Student: A tyrosine juts from a helix of this target, a bacterial RelE/ParE family toxin, beside a loop with exposed backbone. How does a 71-residue minibinder engage it?

Target: MSSRYTIRLTRNADKDLTRLRNLRAQAADALLQLQENPQAGHTLVGSLSGVRSLAFALQGRAYRAAYVVLEEEQTCLLFLVGPRENFYDKAKRRYKALQRQA

Starting binder: MSKEEVQELFEKFVMEVGISGKMLDPNKVRKMFILYLLEEEGVSAEEILENLEEIDRLVSEFVERARRERQ

Here is the predicted structure of the unmutated complex.
């Protein structure tokens, strides 16, 4: 039996997807794998301990999604989606802001 | 380099370079990370050699965690 996770986006991640314009549907499709496999992204252990990073491609370009798995809610909370360039620094800033809101 | 700096670079490597597919071989992950340090971060061979123990620890822990999660 499969356990299906909910995909939830922060406001900023939702804006990230909107900014993809014509690529948004392809990005959303790539992210749907997290419903069946919330561990598809690699776990981080340093400044981003608890964060997972999912790699995917949109029309041959490298993209990443950063998320945390909220096990009690069976939810993947995505907080950043974007190209791989400068992704780590952006993820650190967004994760720090996310932790303050918790 | 401090242990904290090596750890930050490993996190950046995992996040930005991406270890696509199932990268369960610690020797391959170590090789990829060392190449990343040399080519993308400009870390000298001397600095890498001085930090091999920490590099090996980070790679081993990553691979072990990935194996547990993908089983």
């Amino acid at each position: 039996m499969s356990s299906r996770y909910t995909i939830r986006l922060t406001r900023n991640a939702d804006k990230d997807l909107t900014r993809l314009r014509n690529l948004r549907a392809q990005a959303a499709d790539a992210l749907l794998q997290l419903q069946e496999n919330p561990q598809a992204g690699h776990t981080l252990v340093g400044s981003l301990s608890g964060v997972r990073s999912l790699a995917f491609a949109l029309q041959g370009r490298a993209y990443r999604a950063a998320y945390v798995v909220l096990e009690e809610e069976q939810t993947c909370l995505l907080f950043l989606v974007g190209p791989r360039e400068n992704f780590y620094d952006k993820a650190k800033r967004r994760y720090k802001a996310l932790q303050r809101q918790a | 380099m401090s242990k904290e700096e090596v750890q930050e670079l490993f996190e950046k490597f995992v996040m930005e370079v991406g270890i696509s597919g199932k990268m369960l071989d610690p020797n391959k992950v170590r090789k990829m990370f060392i190449l990343y340090l040399l080519e993308e971060e400009g870390v000298s061979a001397e600095e890498i050699l001085e930090n091999l123990e920490e590099i090996d620890r980070l790679v081993s822990e990553f691979v072990e965690r990935a194996r547990r999660e993908r089983q």

Tutor: Every structure and outcome here is computed rather than measured. Binder helix 1 lies against that tyrosine, Y88, and the target's L44–L48 loop. Helix 3 reaches target H42 and R52. Each step mutates the current lead, and only improvements carry forward.

Student: Binder M15 nestles among target L44, L48, S53, F87, Y88 and A91, and E69 salt-bridges target R52. Does M15→A + E69→Q outperform the start?

Tutor: No, predicted performance is on par. A15 still touches L44 and Y88, while Q69 hydrogen-bonds to target T43. New contacts may offset the losses.

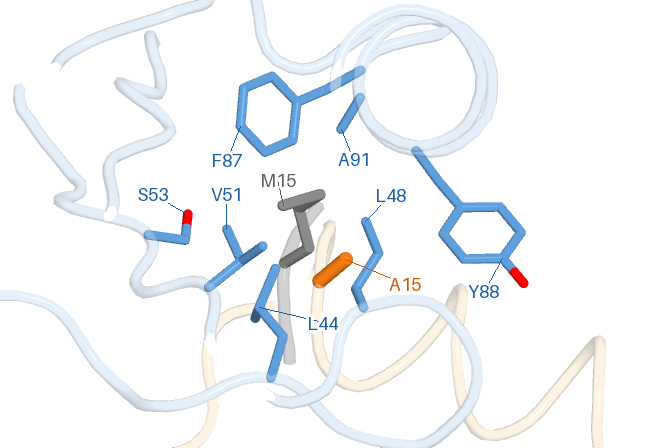
M15→A, with the old side chain gray, the new one orange, and target residues including L44, L48 and Y88 blue. Throughout, dashed lines are the polar contacts of just the one model drawn; the description keeps to bonds found in a majority of the models.

Student: Binder E11 hydrogen-bonds to target Y88 and the backbone from V45 to L48. What would you expect from E11→D?

Tutor: Expect much stronger binding; this becomes the current lead. D11 keeps only the V45 and G46 bonds, but binder Q7 and E8 gain loop contacts. The shorter acid may let the helix settle closer.

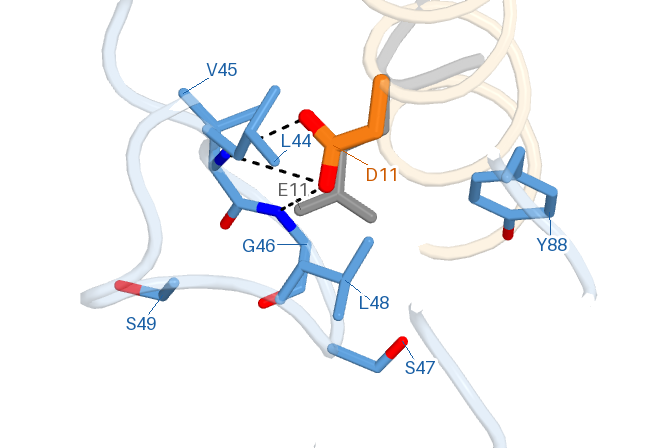
E11→D beside target L44–S49 and Y88.

Student: Binder G18 grazes target R64, and R65 hydrogen-bonds to target T43. Which way does binding move with G18→R + R65→K?

Tutor: Sharply downward in the prediction, with no reliable placement. Arginine might repel R64 or strain the binder's loop, but neither mutation is isolated.

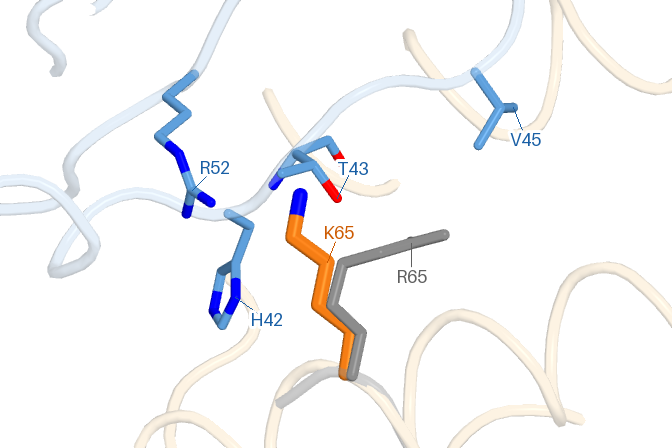
R65→K laid onto the earlier pose, near target H42, T43 and R52.

Student: Binder F62 rests against target H42. Does F62→G beat the current lead?

Tutor: No, it is predicted to underperform. G62 makes no lasting contact, and glycine probably also loosens helix 3.

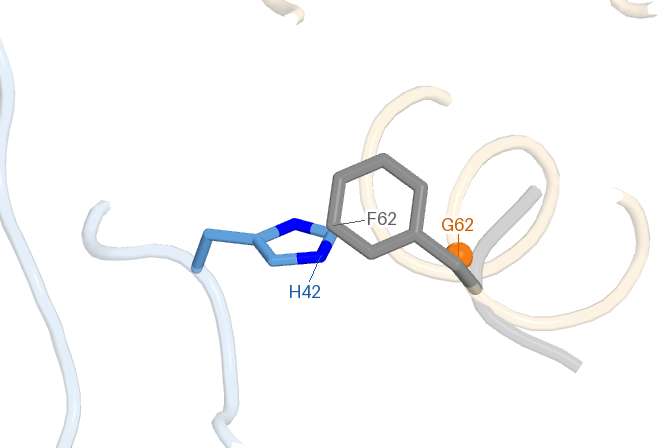
F62→G beside target H42.

Student: Binder K12 leans on target Y88. What should I expect from K12→I?

Tutor: Expect far weaker binding, with no dependable pose. A branched hydrocarbon may be a poor substitute for a flexible chain with a charged tip.

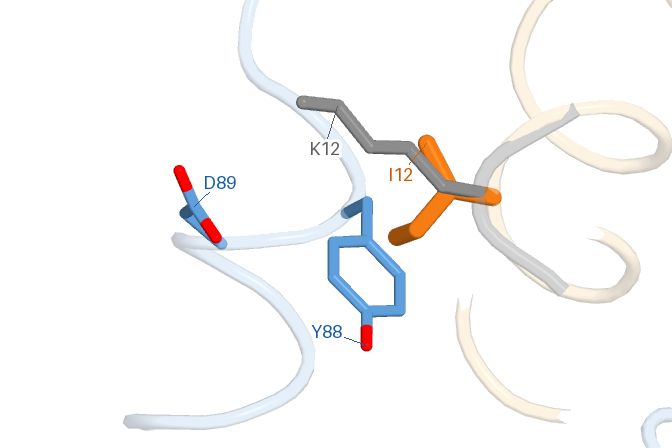
K12→I laid onto the earlier pose, near target Y88 and D89.

Student: Binder D11 bonds to the backbone of target V45 and G46. Where does D11→I take binding?

Tutor: Downward, as modelled. I11 touches the loop and target Y88, but its side chain cannot hydrogen-bond. Nonpolar contact apparently compensates only partly.

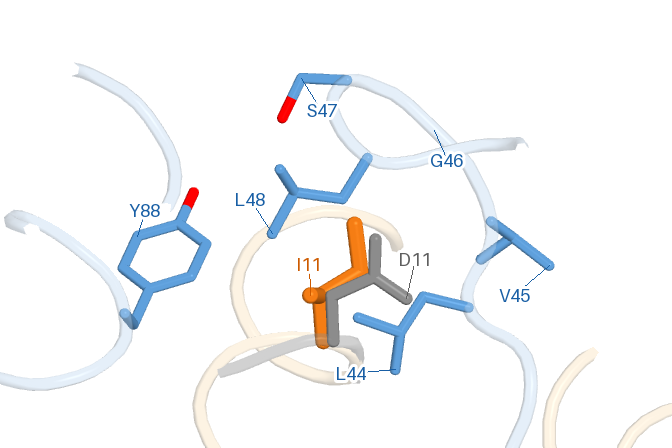
D11→I beside target L44–L48 and Y88.

Student: Binder E8 hydrogen-bonds to target S47 and Y88. Is E8→K an improvement?

Tutor: No, it is predicted to underperform badly, and no convincing complex emerges. Lysine cannot accept those bonds and may repel nearby target K92.

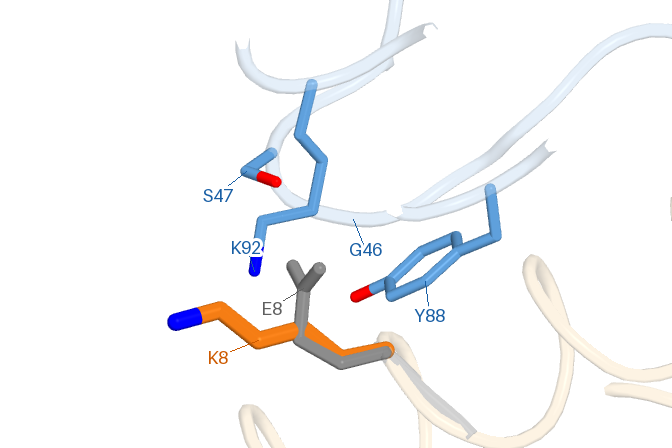
E8→K laid onto the earlier pose, near target S47, Y88 and K92.

Student: Binder Q7 touches target V45, while E69 pairs with target R52. What would Q7→R + E69→K do?

Tutor: Expect much weaker binding. R7 still touches V45, and K69 bonds to target Q39, A40 and H42 but sits near the positive R52. Repulsion is plausible, though R7 could contribute.

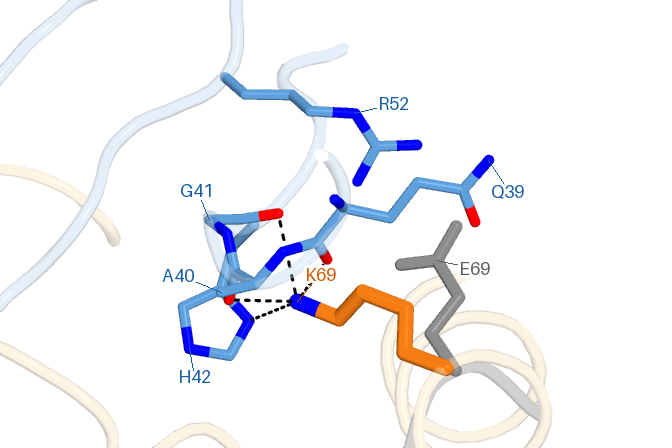
E69→K beside target Q39, A40, H42 and R52.

Student: K22, in a binder loop, has no stable target contact. Which way does K22→L move binding?

Tutor: Nowhere much; the prediction stays about flat. L22 also stays clear of the target, which probably explains it.

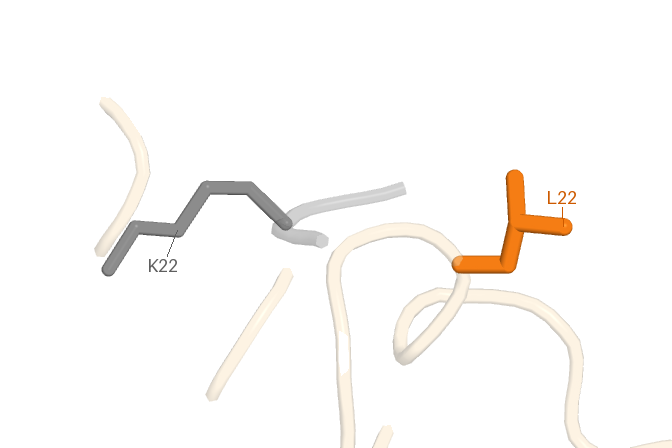
K22→L, with the old binder laid onto the new pose and no target residue close enough to draw.

Student: Binder E8 meets target G46, S47 and Y88. Does E8→Q outperform the current lead?

Tutor: No, predicted binding is weaker. Q8 touches S47 and bonds to Y88 through its own backbone, but the side-chain hydrogen bonds disappear. Together with the lysine result, this suggests the negative charge matters.

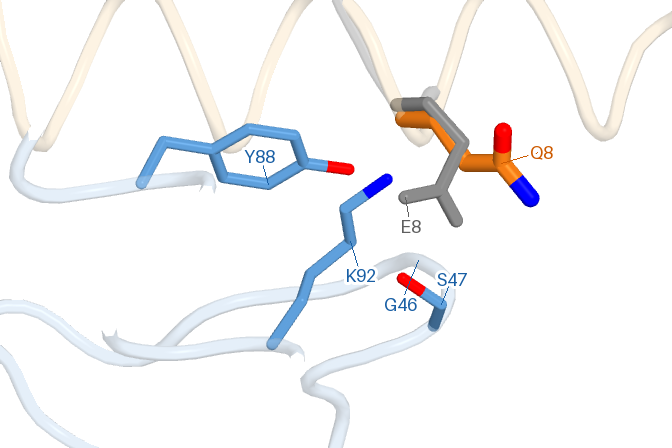
E8→Q beside target G46, S47, Y88 and K92.

Student: What would you expect from K12→F, where the binder's lysine lies against target Y88?

Tutor: Expect far weaker binding, with no trustworthy placement. Both hydrophobic replacements fare poorly, so lysine's charge may suit nearby target D89, though the contacts don't establish that.

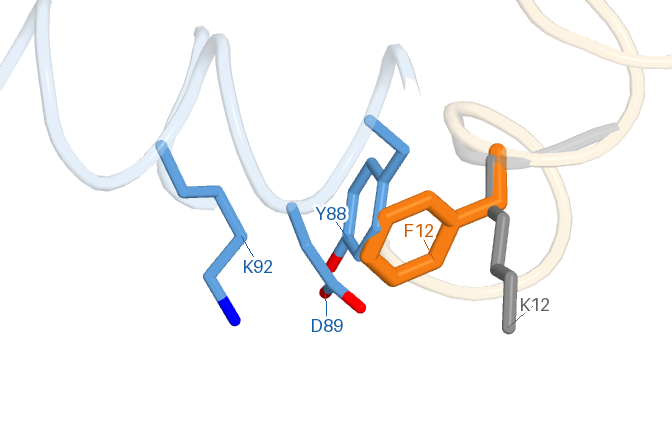
K12→F laid onto the earlier pose, near target Y88, D89 and K92.

Student: Binder D11 holds the target loop, and E69 pairs with target R52. Where does binding go with D11→P + E69→P?

Tutor: Steeply downward, by prediction, and the pose is uncertain. Both acids are gone and proline can disrupt helices, so either mutation could be responsible.

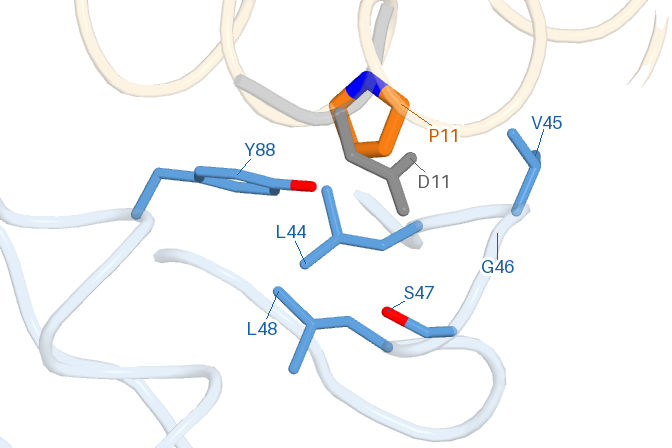
D11→P laid onto the earlier pose, near target L44–L48 and Y88.

Student: Binder Q7 touches target V45, while L49 in helix 3 has no regular target partner. Does Q7→M + L49→R do better?

Tutor: Yes, it is predicted to outperform the current lead, and both mutations carry forward. M7 covers target V45 and G46, while R49 stays off the interface. Methionine plausibly suits the nonpolar valine, but the credit cannot be assigned.

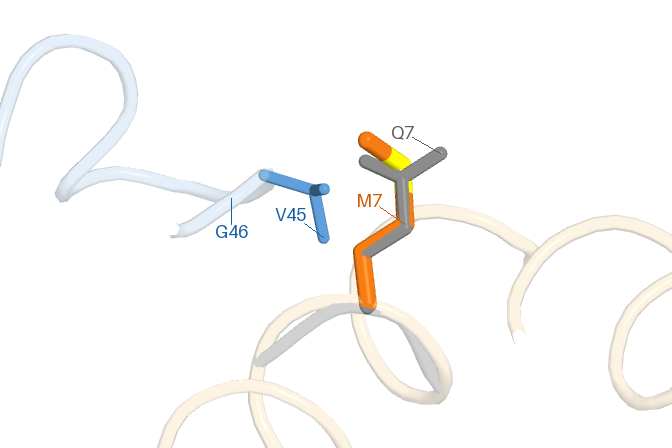
Q7→M beside target V45 and G46.

Student: L35, in binder helix 2, doesn't engage the target. What should L35→A do?

Tutor: Expect roughly unchanged binding. A35 doesn't engage it either, and the fold apparently tolerates the smaller side chain.

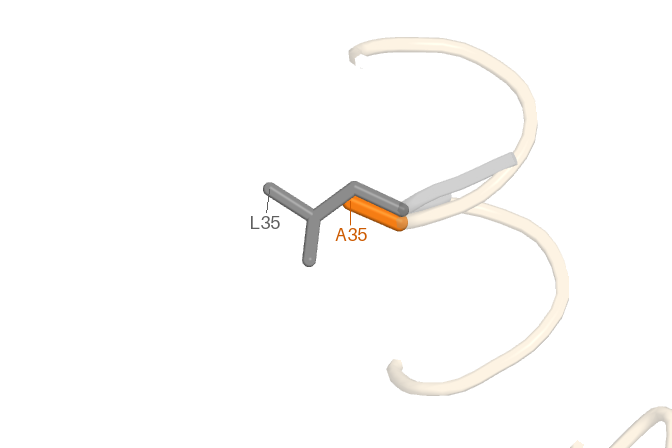
L35→A, with no target residue close enough to draw.

Student: Binder R30, in the same helix, also lacks a target partner. Which direction does binding take with R30→K?

Tutor: It stays about level in the prediction. K30 keeps the charge and makes no lasting contact, so presumably little changes.

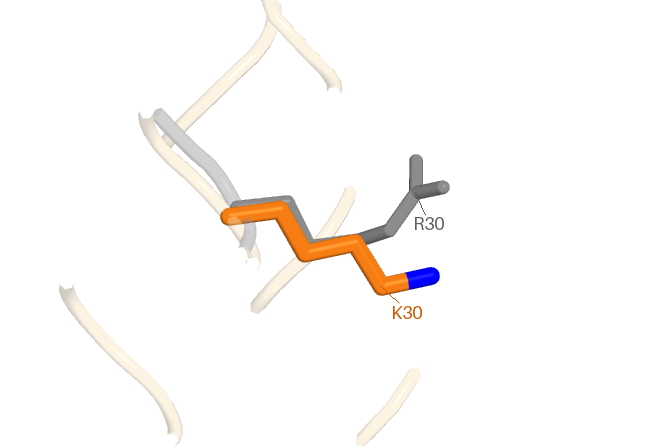
R30→K, with no target residue within drawing range.

Student: G21, in the binder's loop, has no persistent target contact. Does G21→D beat the current lead?

Tutor: Yes, predicted binding improves, and it becomes the current lead. D21 has no persistent contact either, but binder E16 gains a backbone bond to target R64, and binder R70 bonds to the backbone of target Q39 and A40. The effect may be indirect, perhaps through loop shape.

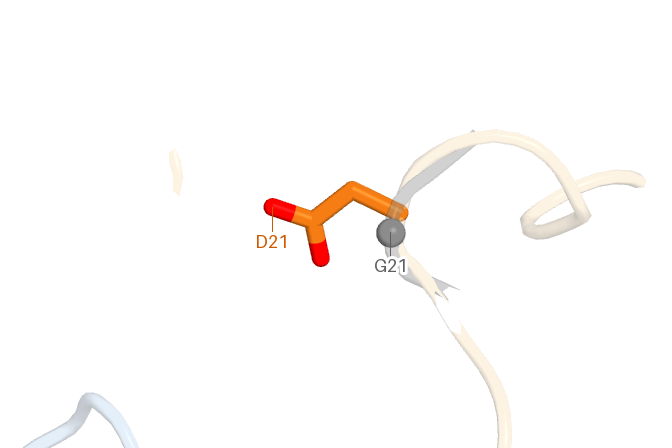
G21→D, with no target residue near enough to show.

Student: Binder D11 still bonds to target V45 and G46. What would you expect from D11→E now?

Tutor: Expect weaker binding. E11 makes more hydrogen bonds, yet binder E8 loses its snug fit against target G46 and S47, and binder M15 leaves target L44. The extra length probably displaces its neighbours.

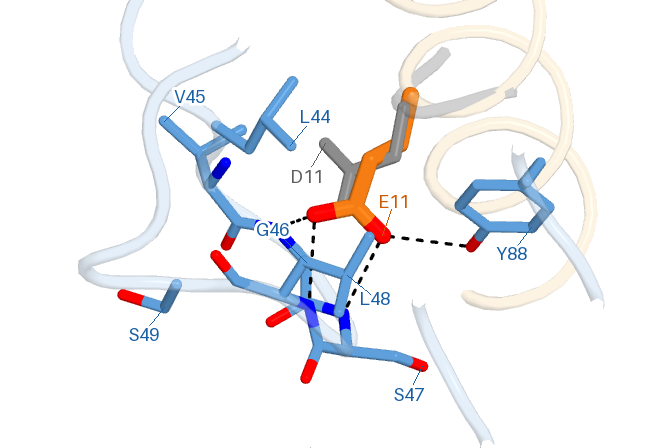
D11→E beside target L44–S49 and Y88.

Student: And which way does binding move with D11→Q, replacing that same loop-bound aspartate?

Tutor: Far downward, as computed. Q11 bonds to target V45 but loses G46 and Y88. It has glutamate's length without the charge, and less nonpolar contact than isoleucine, which may explain the larger drop.

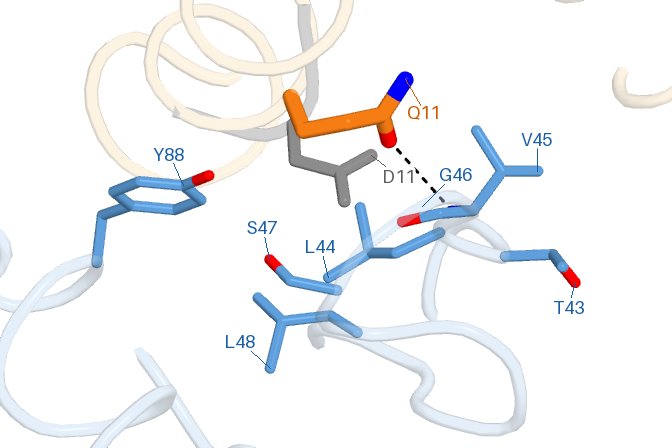
D11→Q beside target T43–L48 and Y88.

Student: Binder F62 lies against target H42. Does F62→Q outperform the current lead?

Tutor: No, they are predicted to be on par, so F62 stays. Q62 bonds to the backbone of target T43, while binder I19 and D21 make new contacts with H42. Unlike glycine, glutamine seems to replace what the ring provides.

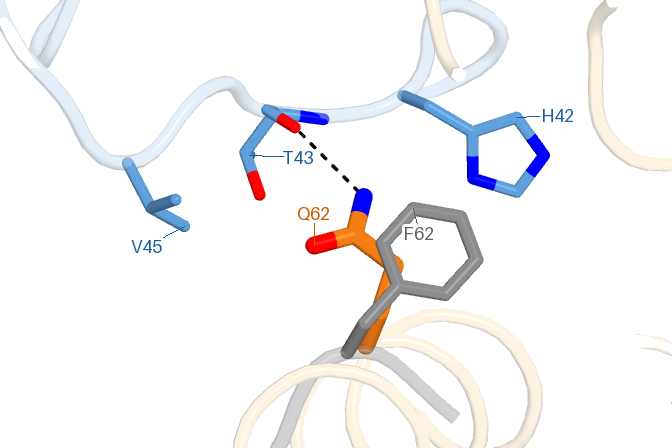
F62→Q beside target H42, T43 and V45.

Student: Which design comes out best overall?

Tutor: The one carrying Q7→M + E11→D + G21→D + L49→R. It is predicted to bind far better than the start, with a confidently modelled interface.

Its sequence: MSKEEVMELFDKFVMEVGISDKMLDPNKVRKMFILYLLEEEGVSAEEIRENLEEIDRLVSEFVERARRERQ

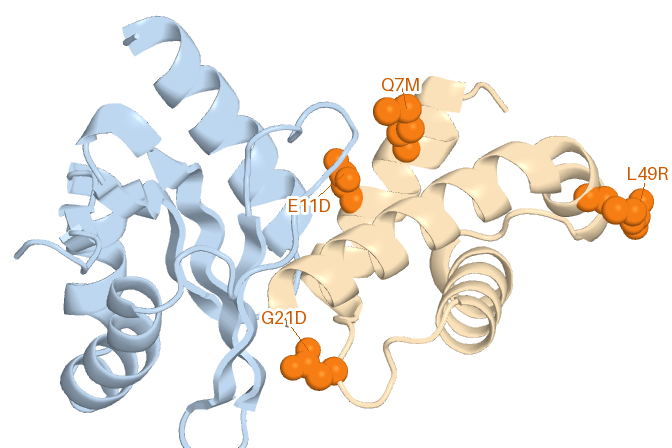
The final complex, with the target pale blue, the binder pale orange, and side chains that differ from the start as orange spheres.

Student: So what does this target want from a binder?

Tutor: The predictions favor acids on helix 1 facing the target's L44–L48 loop and Y88: a short aspartate at binder position 11 and glutamate at 8, with lysine at 12 against Y88. Fit appears to matter more than the number of hydrogen bonds. They also favor aspartate at 21, and methionine at 7 together with arginine at 49.

Binder M15 fills a nonpolar patch and E69 pairs with target R52, although alanine and glutamine are tolerated there as a pair. Position 62 accepts phenylalanine or glutamine. The predictions argue against lengthening or neutralizing D11, removing E8's negative charge, hydrophobic residues at 12 and glycine at 62. On the less certain evidence of paired mutations, they also disfavor prolines in the interface helices and new positive charges near target R52 or R64.